# Shaping a nanobody against L-rhamnose mutarotase

L-rhamnose mutarotase interconverts the α and β forms of the sugar L-rhamnose. The site considered here combines hydrophobic strand and helix residues with neighbouring loops.

Target sequence: MQRVAFQLCIKEGCEQAYDEAHRRVWPELISELRAAGVVEYSIFRRNQDLFLYMEVLSFDSFLQYLDESEVDRRWQQEMADLFVQVPSLRSGERFAMMNEVFHMSGQKTSTTDQERTNERMSSNGS

Starting nanobody: EVQLVESGGGLVQPGRSLTLSCAASGFTFDDYEIGWYRQAPGKQRELVAAINSGGTYYADSVKGRFTISRDNAKNSIYLQMNSLRPEDTALYYCAADSLNSPFLKYWGQGTQVTVSS

In silico complex, binder last:
Amino acid sequence: MQRVAFQLCIKEGCEQAYDEAHRRVWPELISELRAAGVVEYSIFRRNQDLFLYMEVLSFDSFLQYLDESEVDRRWQQEMADLFVQVPSLRSGERFAMMNEVFHMSGQKTSTTDQERTNERMSSNGS
Amino acid sequence: EVQLVESGGGLVQPGRSLTLSCAASGFTFDDYEIGWYRQAPGKQRELVAAINSGGTYYADSVKGRFTISRDNAKNSIYLQMNSLRPEDTALYYCAADSLNSPFLKYWGQGTQVTVSS
């Protein structure tokens, strides 16, 4: 399980088009993202700046999966005209990756003292 | 539409050289990173070398032997492969990754390189 965050940038004036496209992301693309190992995925926008956060089983495997996804290729082609290169992209980078400098886990409801807790020894499936 | 067409593959003896070419159309080089990937039988596809306006990248297995270059006037990308080894045998692909939209990737169809006695 990896937490990954990176930046993207859209053209000035493309804010509404970007937001509208993501209001109804294609169901088949959602299925592809889940099949690629994505567990959580959020995109935050402030003006032209995008901040993307995902929790994924393996980011490298996710990228390899998407390299062969026709659905993802169609989605990316439809979105391509909205983007410009993010200003923070360093020479030789493909993704403007962000360093994780703090993480606090969400609440845990499982305690060994609670009698109603269903403790499972099997691996979680997704 | 972005299109990539590889050429220059073939059969060569160990220690010899080959130059692969990738003819590109439908994009501006400044907005893309162009890479050479290879896939040997039974192996996963791996990035071998990449080039953008900011520089080049080489996998450790090819550093010092392979050189990637681009010719903007011919809209072409080259991979000079020197001191070829049997383990370099693979199907070599040219790929273009959008720097504006980094999940947008285009692939060529590949060219076979076989290094054998």

Nothing here is measured in a lab: structures and outcomes alike are computed. Numbering is sequential along each chain, not by antibody convention, and residues belong to the binder unless marked as the target's.

Initially, the binder's third binding loop, CDR3, makes most of the contacts, with Pro102 against target Leu8 and Phe95, and Phe103 among hydrophobic side chains nearby. Each step modifies the running best and is compared with it.

## CDR3 beside target Phe83

Step 1 combines Ser98→Gly, Asn100→Gly and Ser101→Ala, and is predicted to bind worse. Ser98 has no stable partner, but Asn100 hydrogen-bonds to the backbone of target Gln85 and, like Ser101, touches target Phe83. The variant cannot be placed reliably; the glycines may loosen the loop. The starting design stays.

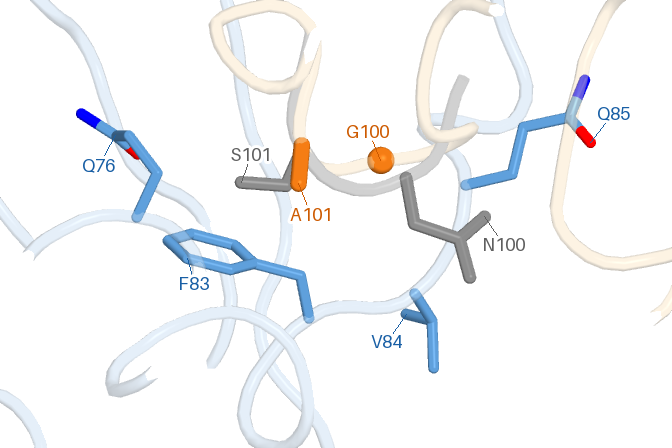
Asn100→Gly and Ser101→Ala, with old side chains gray, new ones orange, and target Gln76, Phe83, Val84 and Gln85 blue. Each close-up shows one of several predicted models, with close polar atoms joined by dashes; some don't hold up in repeat predictions, and the text doesn't count them.

Step 2 makes Gly55→Asp, Ser101→Asn and Lys105→Arg, which together are computed to be favorable. In CDR2, Asp55 rests against target Ser91, which glycine only grazed. Asn101 keeps the contact with target Phe83, and its longer amide side chain hydrogen-bonds to target Gln76. Arg105 gives up lysine's salt bridge to target Asp67 and lies against target Arg94, despite their shared charge.

Elsewhere, Glu33 and Leu47 engage the target's Ser91–Gly92 loop, while Asp97 loses its salt bridge to target Arg94. No single substitution can take the credit, and all three carry forward.

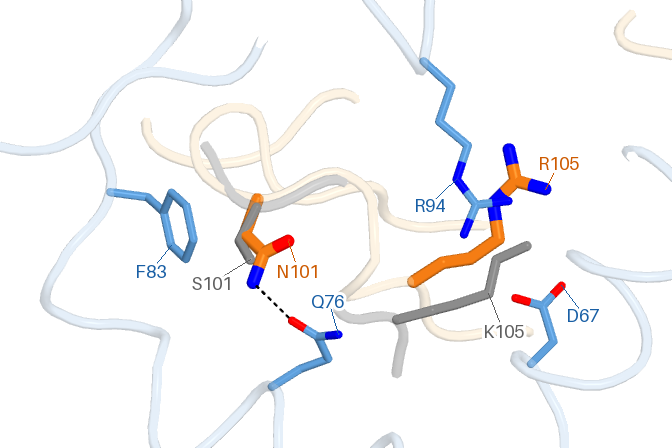
Lys105→Arg and Ser101→Asn beside target Asp67, Gln76, Phe83 and Arg94.

## The hydrophobic patch and its surroundings

Step 3, Phe103→Ile, is expected to hurt. The aromatic ring touches target Phe6, Phe62, Leu66, Gln76 and Phe95, whereas isoleucine reaches only the last of these. Although hydrophobic, the smaller branched side chain apparently cannot span the patch. Phe103 stays.

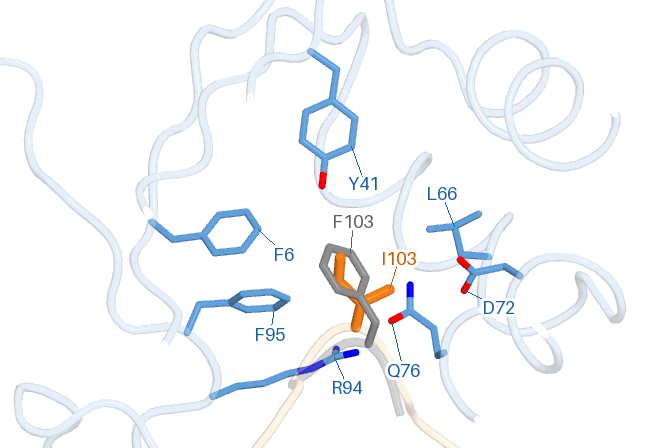
Phe103→Ile among target residues including Phe6, Leu66, Gln76 and Phe95.

Step 4, Glu33→Ser in CDR1, is computed to be about neutral. Glutamate touches target Ser91 and hydrogen-bonds to the backbone of target Gly92. Serine does neither, and Leu47, Asn52 and Tyr57 also lose contacts with that loop. The contacts do not explain why this costs so little. The running best keeps Glu33.

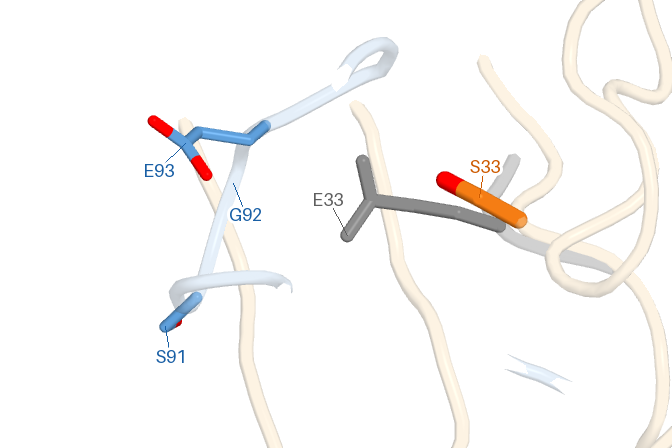
Glu33→Ser near target Ser91, Gly92 and Glu93.

With Pro102→Ile, step 5 is predicted to bind far worse. Proline nestles against target Leu8, Arg94 and Phe95, and its backbone hydrogen-bonds to that arginine. The isoleucine variant has no dependable placement. Proline's ring restricts the backbone, so it may hold CDR3 in a shape that fits the patch. It is retained.

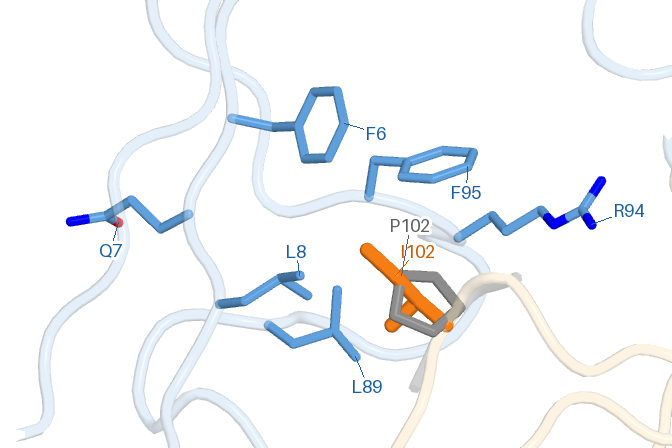
Pro102→Ile with target residues including Phe6, Leu8, Arg94 and Phe95.

Step 6 brings Asn52→Leu, Asn100→Arg and Arg105→His, and is computed to be strongly unfavorable. Leucine cannot make Asn52's hydrogen bond to target Ser91. Arg100 still touches target Phe83 and Val84, but loses the bond to target Gln85 and approaches the positive target Lys11. His105 gains hydrogen bonds to target Asp67 and Arg94. Lost bonds and repulsion may outweigh those gains, though the causes cannot be separated. The set is dropped.

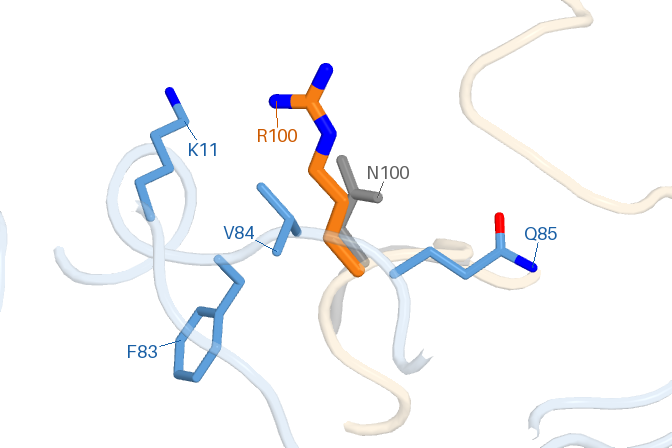
Asn100→Arg near target Lys11, Phe83, Val84 and Gln85.

In step 7, Asn101→Pro, Phe103→Asn and Tyr106→Asn are expected to hurt greatly. No trustworthy bound arrangement emerges. Proline removes the amide that bonds to target Gln76, and Asn103 offers a small polar group to a hydrophobic patch. Both plausibly matter more than losing Tyr106, which only brushes target Gln77. None is kept.

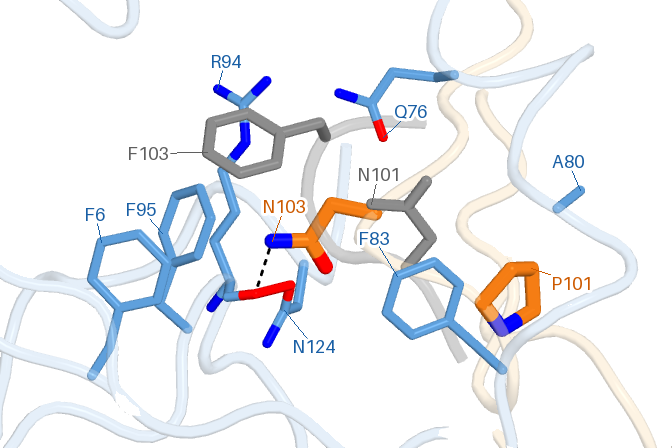
Phe103→Asn and Asn101→Pro with target residues including Phe6, Gln76, Phe83 and Phe95.

## The target loop from Gln85 to Gly92

Step 8, Leu99→Arg, is predicted to bind better. In the running best, leucine touches only target Gln85. Arginine also lies along target Leu89 and hydrogen-bonds to the backbone of target Leu89 and Arg90. Its long stem and hydrogen-donating tip seem well suited to this loop's carbonyls. Asp55 loses contact with target Ser91, and Arg99 carries forward.

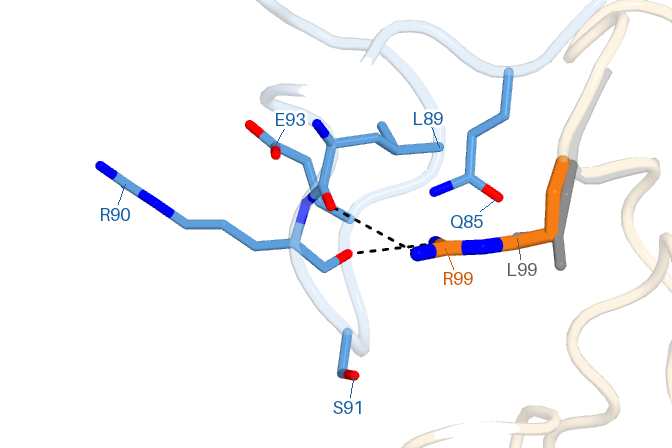
Leu99→Arg beside target Gln85, Leu89, Arg90, Ser91 and Glu93.

Step 9, Arg99→His, is computed to be strongly unfavorable. Histidine keeps only the contact with target Gln85, probably because it is too short to reach the backbone farther along. Asn52, Leu104 and Arg105 lose contacts too, suggesting a wider shift. Arg99 stays.

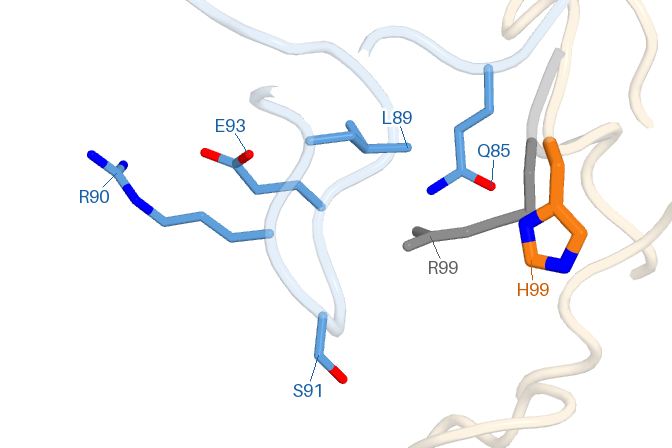
Arg99→His beside target Gln85, Leu89, Arg90, Ser91 and Glu93.

In CDR2, step 10 makes Tyr57→Asp and is expected to hurt. Tyrosine lies against target Ser91 and Gly92, while aspartate finds no lasting partner. Glu33 and Leu47 also disengage, although Asp55 and Arg99 gain hydrogen bonds. Tyrosine may help seat this target loop against the nanobody, and it is retained.

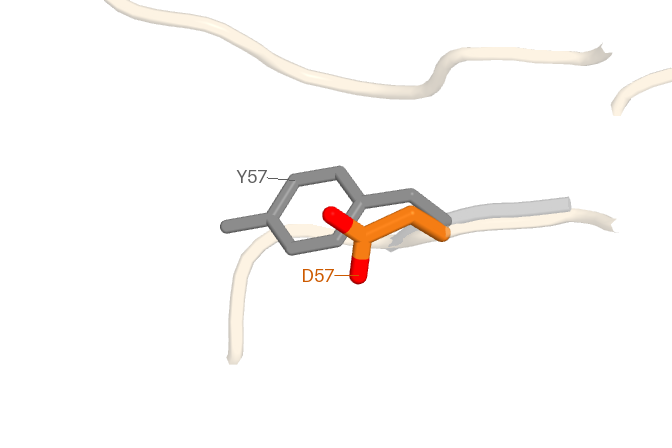
Tyr57→Asp, with the old binder laid onto the new pose and no target residue close enough to draw.

Step 11 combines Tyr57→Ser, Arg99→Thr and Asn100→Phe, and is predicted to bind far worse. Ser57 loses hold of target Ser91 and Gly92, and Thr99 merely skims target Gln85 and Leu89, without arginine's hydrogen bonds. Phe100 still meets target Phe83 and Val84 but cannot bond to target Gln85 as asparagine does. The shortened side chains are plausible culprits, and the set is discarded.

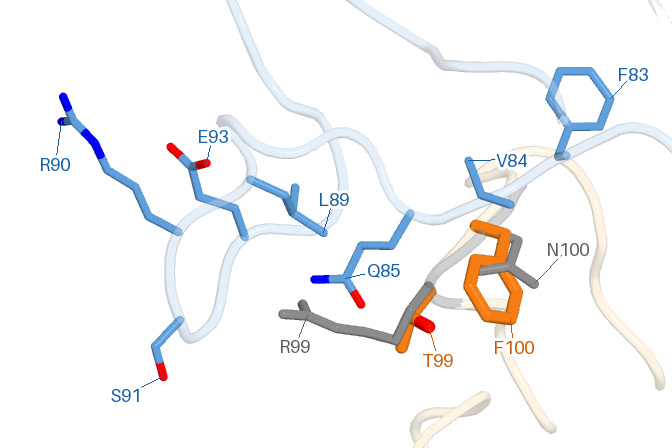
Asn100→Phe and Arg99→Thr with target residues including Phe83, Val84, Gln85 and Leu89.

Step 12, with Tyr57→Phe, Asp97→Phe and Tyr106→Gln, is computed to be unfavorable. Phe57 loses the contacts with target Ser91 and Gly92, hinting that a ring alone is insufficient. Phe97 touches target Arg94 as aspartate does, while Gln106 gives up tyrosine's contact with target Arg73. The role of Tyr57's hydroxyl is not isolated here, and the running best stands.

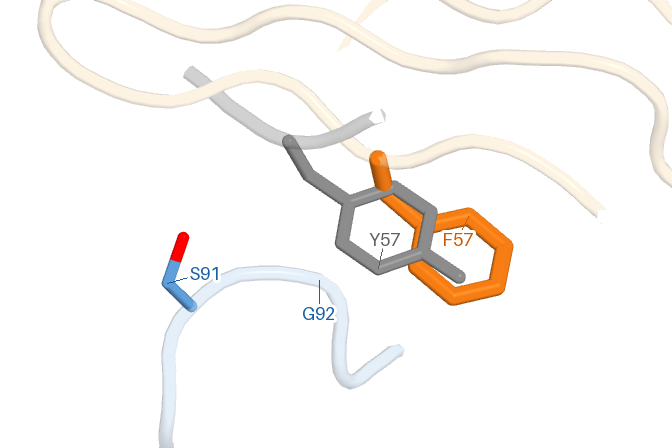
Tyr57→Phe near target Ser91 and Gly92.

## CDR3 where the target helix meets the loop

Step 13 makes Asn100→Phe alone, and predicted binding is about unchanged. The hydrogen bond to the backbone of target Gln85 goes, but the ring lies against target Phe83, Val84 and Gln85, perhaps compensating. This points to the other substitutions as the trouble in step 11. The running best keeps Asn100.

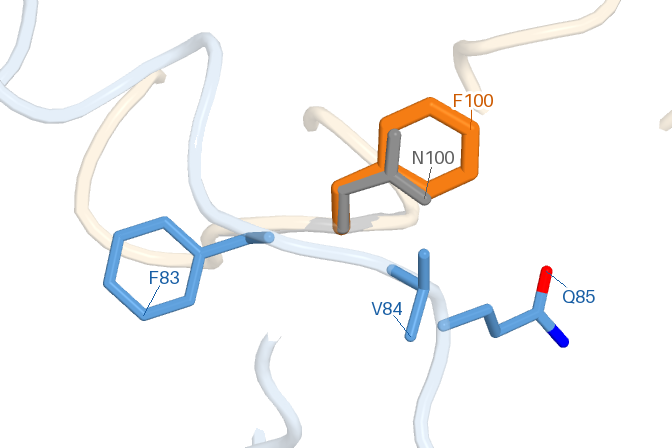
Asn100→Phe beside target Phe83, Val84 and Gln85.

In step 14, Asn52→His, Arg99→Tyr and Asn101→His are expected to hurt greatly. His52 loses the hydrogen bond to target Ser91, and Tyr99 touches only target Gln85, so bulk seems no replacement for arginine's tip. His101 preserves the interactions with target Gln76 and Phe83, making it the less likely cause. All three are dropped.

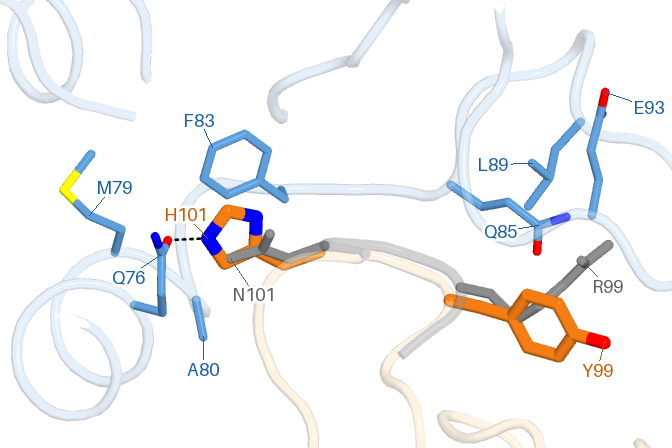
Arg99→Tyr and Asn101→His with target residues including Gln76, Phe83, Gln85 and Leu89.

Step 15 combines Asp97→Thr, Ser98→Leu and Asn100→Arg, and is predicted to bind better. Thr97 eases away from target Arg94, and Leu98 just grazes target Ala80. Arg100 stays against target Phe83 and Val84, trading the bond to target Gln85 for one to the backbone of target Ala80 and a salt bridge with target Asp81. Asn101 and Leu104 gain contacts on the same helix, while Arg99 loses its bond to target Arg90.

Charge pairing is a plausible explanation, but it is not isolated. Arg100 sits near target Lys11 in step 6, so its value may depend on context. All three substitutions are kept.

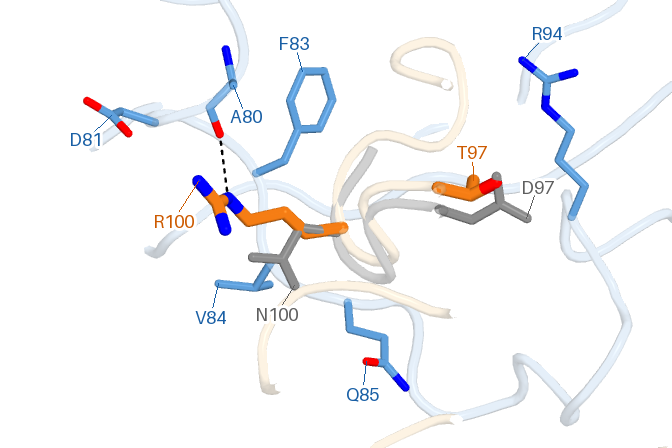
Asn100→Arg and Asp97→Thr with target residues including Ala80, Asp81, Phe83 and Arg94.

## The whole interface

The design from step 15 is the overall best and is predicted to bind far better than the start, with a confidently modelled interface. It carries Gly55→Asp, Asp97→Thr, Ser98→Leu, Leu99→Arg, Asn100→Arg, Ser101→Asn and Lys105→Arg.

Final nanobody: EVQLVESGGGLVQPGRSLTLSCAASGFTFDDYEIGWYRQAPGKQRELVAAINSGDTYYADSVKGRFTISRDNAKNSIYLQMNSLRPEDTALYYCAATLRRNPFLRYWGQGTQVTVSS

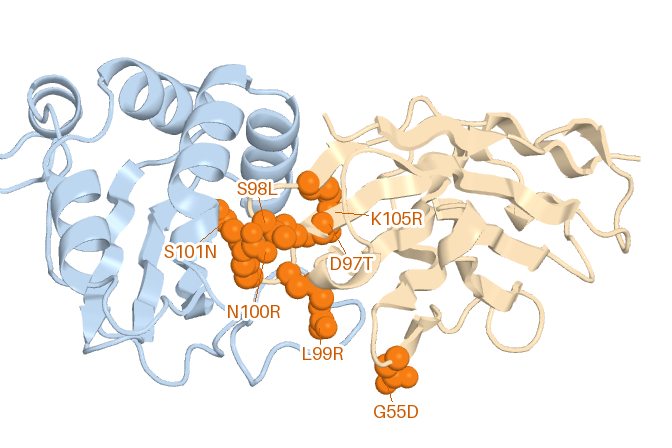
The final complex, with the target pale blue, the binder pale orange and side chains that differ from the start as orange spheres.

The predictions favor a binder with rigid Pro102 and aromatic Phe103 on the hydrophobic patch, long Arg99 reaching toward target Leu89, and Tyr57 against target Ser91 and Gly92. Single substitutions support each of these. Less directly, they favor a small hydrogen-bonding amide at 52 for target Ser91 and a polar side chain at 101 that reaches target Gln76.

Position 100 is more permissive, accepting asparagine, phenylalanine or, where it can pair with target Asp81, arginine. Position 33 tolerates serine. The predictions argue against replacing the proline at 102, shrinking the side chains at 57 or 103, exchanging Arg99 for a shorter or aromatic residue and, more tentatively, adding glycines to CDR3.